Designing a minibinder against LSm3

The target was U6 snRNA-associated Sm-like protein LSm3: MAELRTIQLPIDLIKLALDEPVLVKLRGNRILKGKLHAYDEHLNMILGNVTESITSVSEDSSLTETKRNVDMLFVRGDGVILVSPSVAP

The starting minibinder had this sequence: GFSEEELAERLKEFAIKFIKKNFDFDEDFDIKDMKAKMEEDENGRLFFVLQVKNGEEAVFYFLFNPGKGRSFEEFFRELFEDDDPLYLQ

Predicted complex (target, then binder):
Amino acid sequence: MAELRTIQLPIDLIKLALDEPVLVKLRGNRILKGKLHAYDEHLNMILGNVTESITSVSEDSSLTETKRNVDMLFVRGDGVILVSPSVAP
Amino acid sequence: GFSEEELAERLKEFAIKFIKKNFDFDEDFDIKDMKAKMEEDENGRLFFVLQVKNGEEAVFYFLFNPGKGRSFEEFFRELFEDDDPLYLQ
Repeated sequence: MAELRTIQLPIDLIKLALDEPVLVKLRGNRILKGKLHAYDEHLNMILGNVTESITSVSEDSSLTETKRNVDMLFVRGDGVILVSPSVAP
Repeated sequence: GFSEEELAERLKEFAIKFIKKNFDFDEDFDIKDMKAKMEEDENGRLFFVLQVKNGEEAVFYFLFNPGKGRSFEEFFRELFEDDDPLYLQ
């Protein structure tokens, strides 16, 4: 029986995004989109060409989105809620 | 607590909203199927993996990281509150 996948652990899904675009959701309504340069088993990650989006609620209940660009960002794994290896074309 | 079925349904609800909010192809995008599984890594950490399909092709993998010591209710509260800041109001 042929091996169906080289991916045997959930964290190995992130390997598919190595050197590719990835979306990372952090605590505090913080979304990162960037190129995945490196990761480890604790979801610590190094991202390049990052666009960071933060959504907050204003006093009148309207939503405010703040965006910034960062060339290189280290992401602490303990703050990661979600990783999406596929960024739609 | 949550049943596996209830958990999968909540993750699917999140994914639909998240895709429409964070990716720019929702006008022509049609989600045909979503599959969710709980997976465990070799360090005993639990992850939720959600595969989203458009037709027969998988177009997204979402790796959700609840973390240790956090209840599923706390994880979902953070997940939905971050994605929809008015969720708890």

All structures and binding effects described here, however plausible, were computed rather than measured.

The first design carried V49I, which was predicted to benefit binding. In the binder's second strand, Val49 had rested against target Leu13. Isoleucine kept that contact and also reached target Leu4, probably because its extra carbon extended the hydrophobic surface. Binder Lys37 also gained a hydrogen bond to the backbone of target Ile7. This became the best design so far.

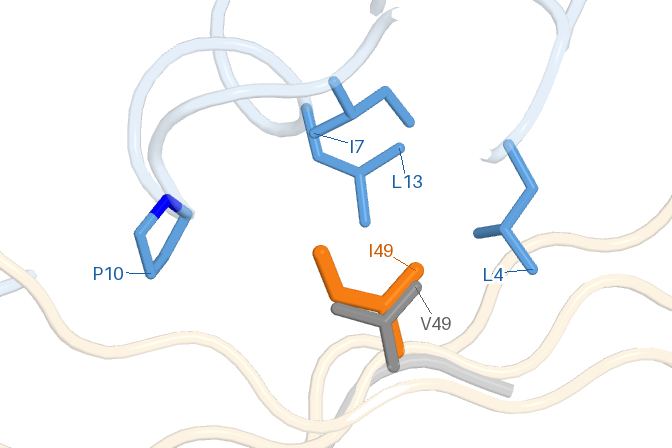
V49I beside target Leu4, Ile7, Pro10 and Leu13, with the old side chain in gray, the new one in orange and target residues in blue. Here and below, any dashes link polar atoms that lie close in one sampled model; the description keeps to bonds found in a majority of the models.

Variant L63M behaved as a weaker binder in the prediction and was dropped. Leu63, in the third strand, had lain against target Pro10 and Ile14 while forming a backbone hydrogen bond with target Val83. Methionine kept all this and added side-chain contacts with target Leu13, Leu43 and Val83. More contact did not mean a better design; perhaps the compact, branched leucine fitted better than a long, flexible chain.

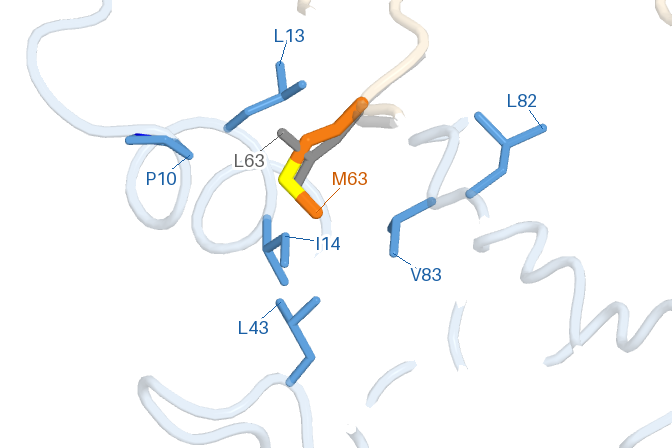
L63M with target Pro10, Leu13, Ile14, Leu43 and Val83.

The binder bearing D41N and L63Y was predicted to engage the target far less tightly than the best design so far, and was discarded. Asp41, in the first strand, had touched target Pro10, as had Leu63. No reliable complex emerged. A bulky tyrosine may have crowded the site beside the paired strands, but the two mutations could not be judged separately.

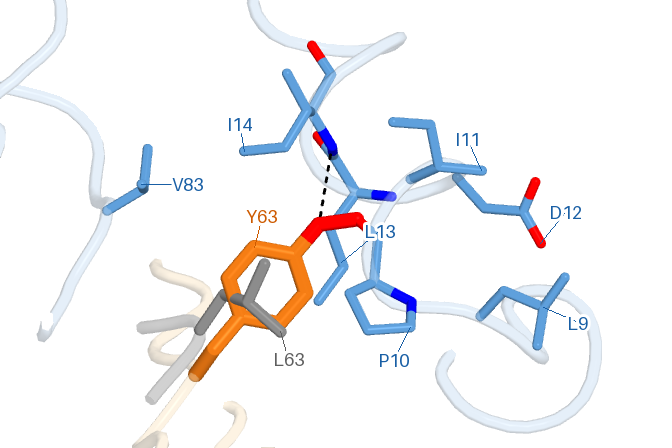
L63Y with target Pro10, Leu13, Ile14 and Val83.

For predicted binding, F64Y was highly detrimental and was not kept. Phe64, in the third strand, had packed against target Leu82, and with tyrosine the binder could not be placed with confidence. The only addition was a hydroxyl, which suggested that this spot tolerated neither extra length nor a polar group.

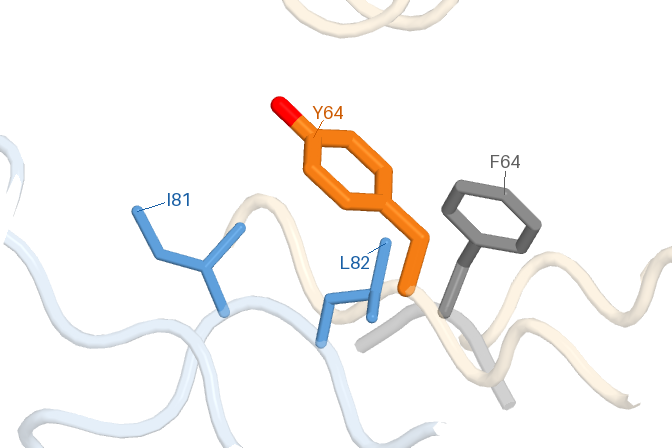
F64Y near target Ile81 and Leu82.

Variant F62T was modelled as a severely compromised binder and was set aside. Phe62, on the same strand, had covered target Leu82 and Ser84, whereas threonine gave no dependable binding arrangement. Although threonine suits strands, it was probably too small and polar to replace the ring.

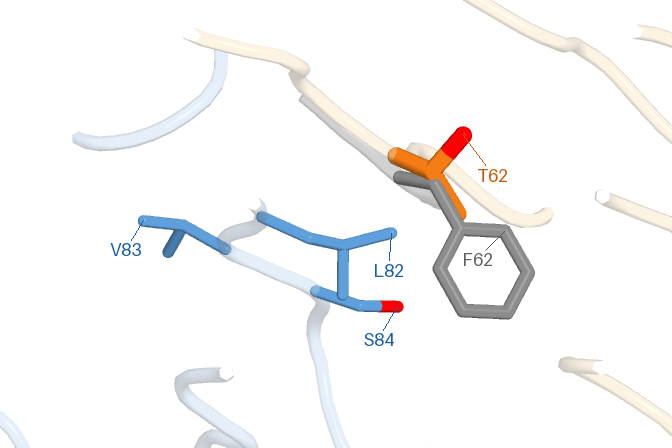
F62T near target Leu82, Val83 and Ser84.

With K53R and F75R, the binder was expected to hold the target much less tightly, so neither was retained. Lys53, in the second strand, had made no lasting target contact, and Phe75, in the second helix, had only grazed target Ile81. The new complex was too uncertain to interpret. Replacing an aromatic ring with a charge may have disturbed the binder's own packing, though F75R was not tested alone.

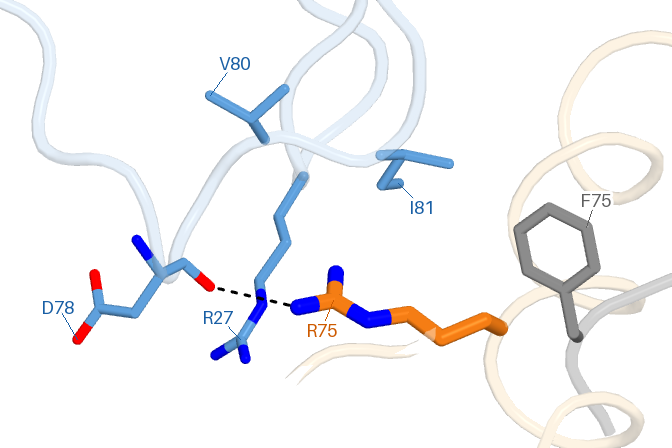
F75R near target Arg27, Asp78, Val80 and Ile81.

Combining F14R and E78Y was strongly detrimental to computed binding, and both were rejected. Phe14, in the first helix, had contacted target Leu82, and Glu78, in the second, had contacted target Ile81. No trustworthy pose remained. Arginine would be a poor partner for leucine, but either mutation could have been responsible.

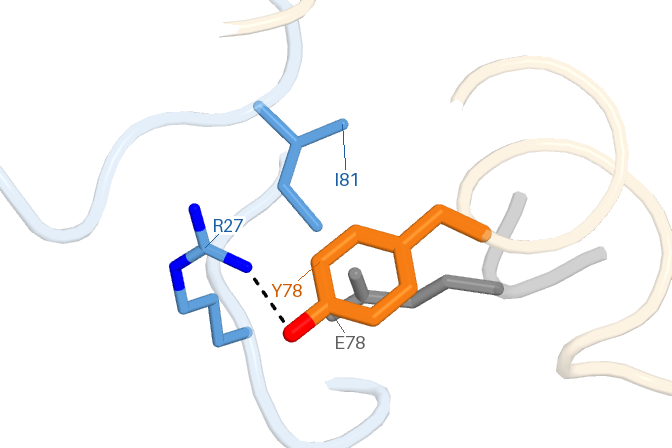
E78Y near target Arg27 and Ile81.

Variant F47A was predicted to be roughly equivalent to the best design so far and was not adopted. Phe47, in the second strand, had leaned on target Pro10; alanine touched both Pro10 and Leu13. Binder Asn22, Phe23 and Arg45 gained contacts, while binder Lys37 lost its hold on target Leu4 and Ile7. The ring seemed dispensable, perhaps because the interface could resettle.

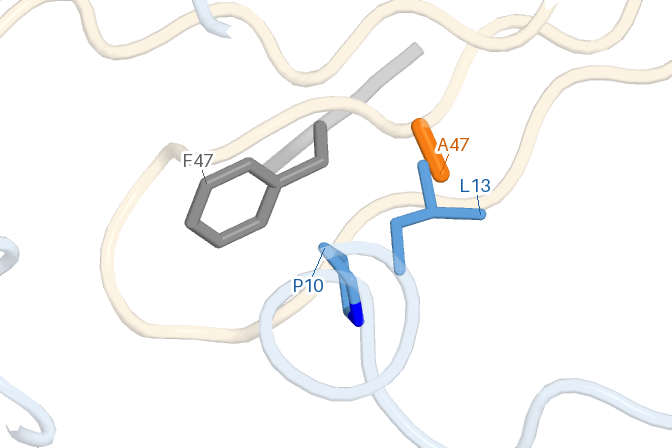
F47A with target Pro10 and Leu13, the old binder superimposed on the new pose.

The binder carrying D82P engaged the target more tightly in the model. Asp82, in a loop after the second helix, had touched target Asn29 and formed a salt bridge with target Lys25. Proline made no steady contact, but binder Pro85 gained target Asn29 and Thr55 while losing target Leu63, and binder Asn22 reached target Leu23. Proline restricts the backbone, so a better loop shape may have outweighed the lost salt bridge. D82P joined V49I in the best design so far.

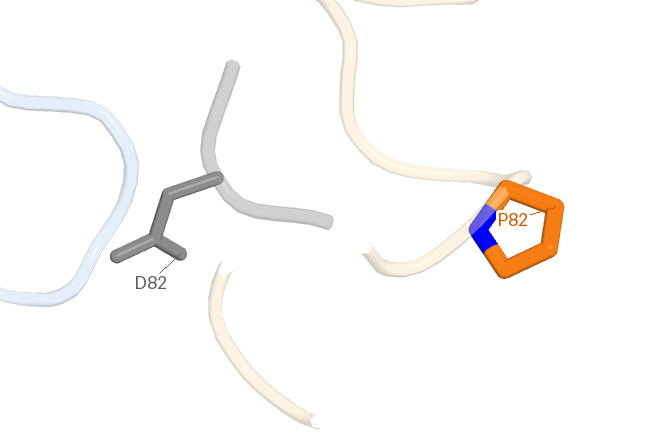
D82P, with the old binder superimposed on the new pose and no target residue close enough to draw.

Together, F2Y and E42K were beneficial for predicted binding, and both were carried forward. Binder position 2 made no steady target contact with either ring. Glu42, in a binder loop, had only brushed target Leu9, whereas lysine formed a salt bridge with target Glu41. Binder Pro85 also regained target Leu63. Placing an opposite charge near Glu41 was the likelier explanation, although neither mutation was isolated.

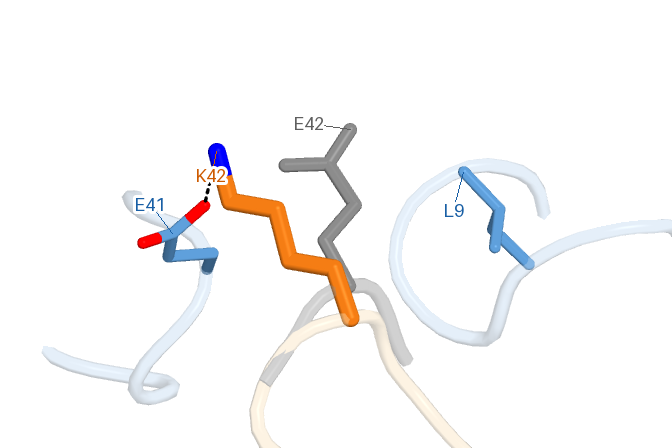
E42K with target Leu9 and Glu41.

The variant with N22Y and V59I was computed to be a poorer binder and was dropped. Asn22, in the first helix, had touched target Leu23 and hydrogen-bonded through its backbone to target Lys33; tyrosine exchanged these for contact with target Ile31. In the third strand, Val59 had skimmed target Val87, Ala88 and Pro89, and isoleucine settled on Pro89. Binder Gln89 lost target Leu63. The missing hydrogen bond may have mattered, but the pair left the cause open.

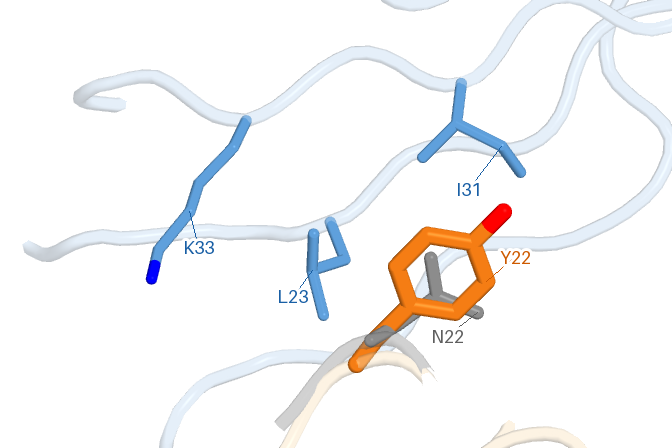
N22Y with target Leu23, Ile31 and Lys33.

The binder bearing G69Y and E81G was predicted to bind less tightly and was not kept. Neither loop position had made steady target contact. Tyr69 lay against target Arg27 and hydrogen-bonded to it, while Gly81 grazed target Asn29. Binder Glu78 and Leu79 gained contacts, but binder Asn22, Phe23 and Phe75 lost theirs with target Leu23, Ser86 and Ile81, respectively. The gains apparently did not repay those losses.

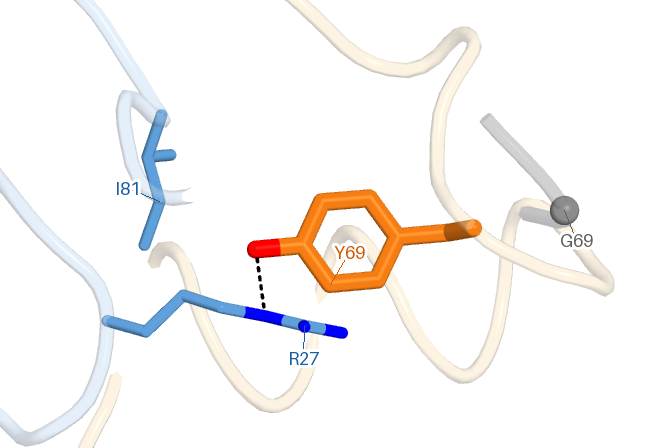
G69Y near target Arg27 and Ile81, the old binder superimposed on the new pose.

For modelled binding, D83Y was detrimental and was discarded. Loop residue Asp83 had no persistent target contact, and tyrosine scarcely reached target Asn29. Binder Lys53 gained a salt bridge with target Glu3, while binder Leu88 lost target Leu63. The ring found little to cover and may have unsettled the binder's tail.

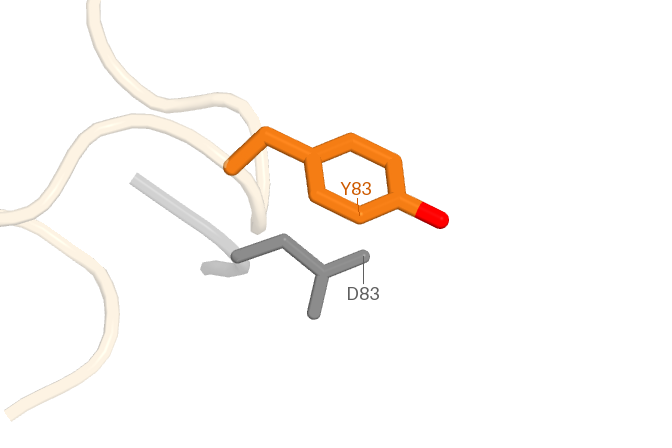
D83Y, with no target residue near enough to be shown.

The variant with Q51H and F64L was predicted to bind about as well as the best design so far, which stayed unchanged. Gln51, in the second strand, had touched target Leu4. Histidine did not, and binder Lys37 and Ile49 also lost Leu4, while binder Arg70, Glu78 and Pro82 gained contacts elsewhere. Leu64 preserved the packing on target Leu82. Together with F64Y, this suggested that position 64 needed a nonpolar side chain, though not necessarily a ring.

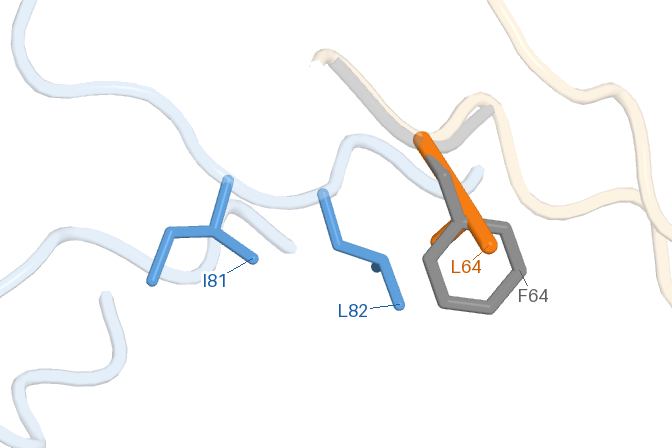
F64L beside target Ile81 and Leu82.

With A58V, the binder was expected to engage the target less tightly, and alanine was retained. Ala58, in the loop before the third strand, had lightly touched target Pro89; valine made no steady contact. Binder Pro82 took over target Asn29 and Thr55 from binder Pro85, binder Ile49 regained target Leu13, and binder Phe23 lost target Ser86. These scattered shifts did not clearly explain the result.

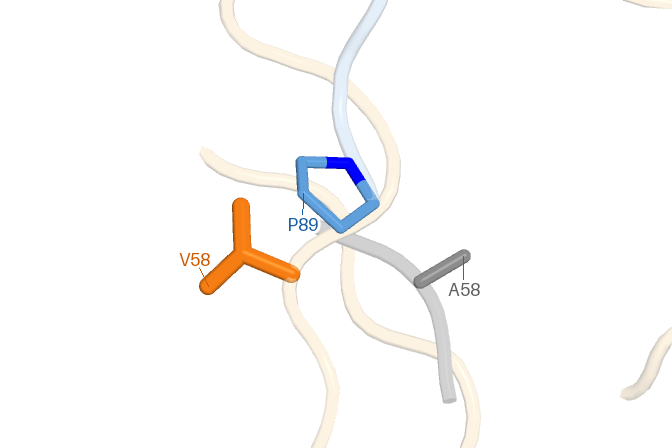
A58V near target Pro89, the old binder superimposed on the new pose.

On its own, G69Y was highly detrimental to predicted binding and was rejected. Where glycine had made no steady contact, tyrosine only brushed target Arg27 and Ile81. Binder Lys68 reached target Asp78 but also approached the like-charged target Arg27, and binder Phe18, Asn22 and Phe23 lost target Leu82, Leu23 and Ser86, respectively. Both designs containing Tyr69 fared worse, suggesting that the loop relied on glycine's small size or flexibility. E81G may have softened the earlier penalty.

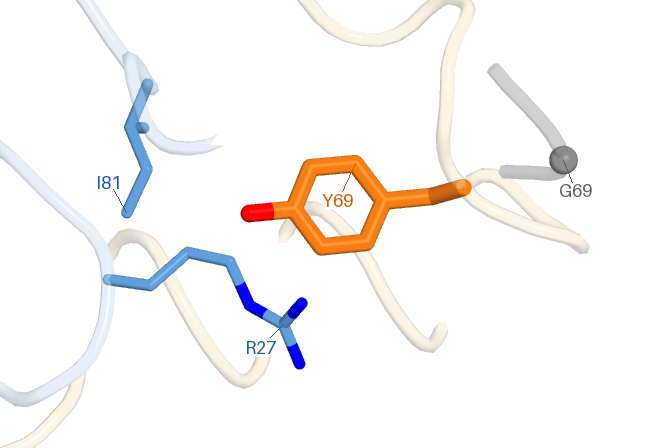
G69Y alone near target Arg27 and Ile81, the old binder superimposed on the new pose.

The best design overall combined F2Y, E42K, V49I and D82P. It had a confidently modelled interface and was predicted to bind far better than the starting design.

Its sequence was: GYSEEELAERLKEFAIKFIKKNFDFDEDFDIKDMKAKMEEDKNGRLFFILQVKNGEEAVFYFLFNPGKGRSFEEFFRELFEPDDPLYLQ

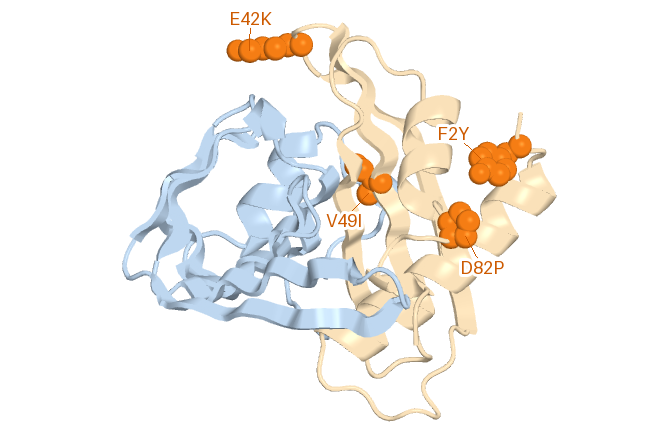
The final complex, with the target in pale blue, the binder in pale orange and side chains that differ from the start as orange spheres.

For LSm3, the predictions favored a binder strand, Tyr61 to Asn65, hydrogen-bonded along target Ile81 to Ser84 and surrounded by well-fitted hydrophobic side chains. On the binder, that meant phenylalanine at 62, leucine at 63 and phenylalanine or probably leucine at 64, with Phe14 and Phe18 helping to cover target Leu82. Around this core they favored isoleucine at 49 toward target Leu4, proline at 82, glycine at 69, alanine at 58 and, less certainly, lysine at 42 opposite target Glu41. They disfavored polar replacements at 62 and 64, longer side chains at 63, and tyrosine at loop positions 69 and 83. Arginine at 14 or 75 also looked risky, though each appeared only alongside another mutation.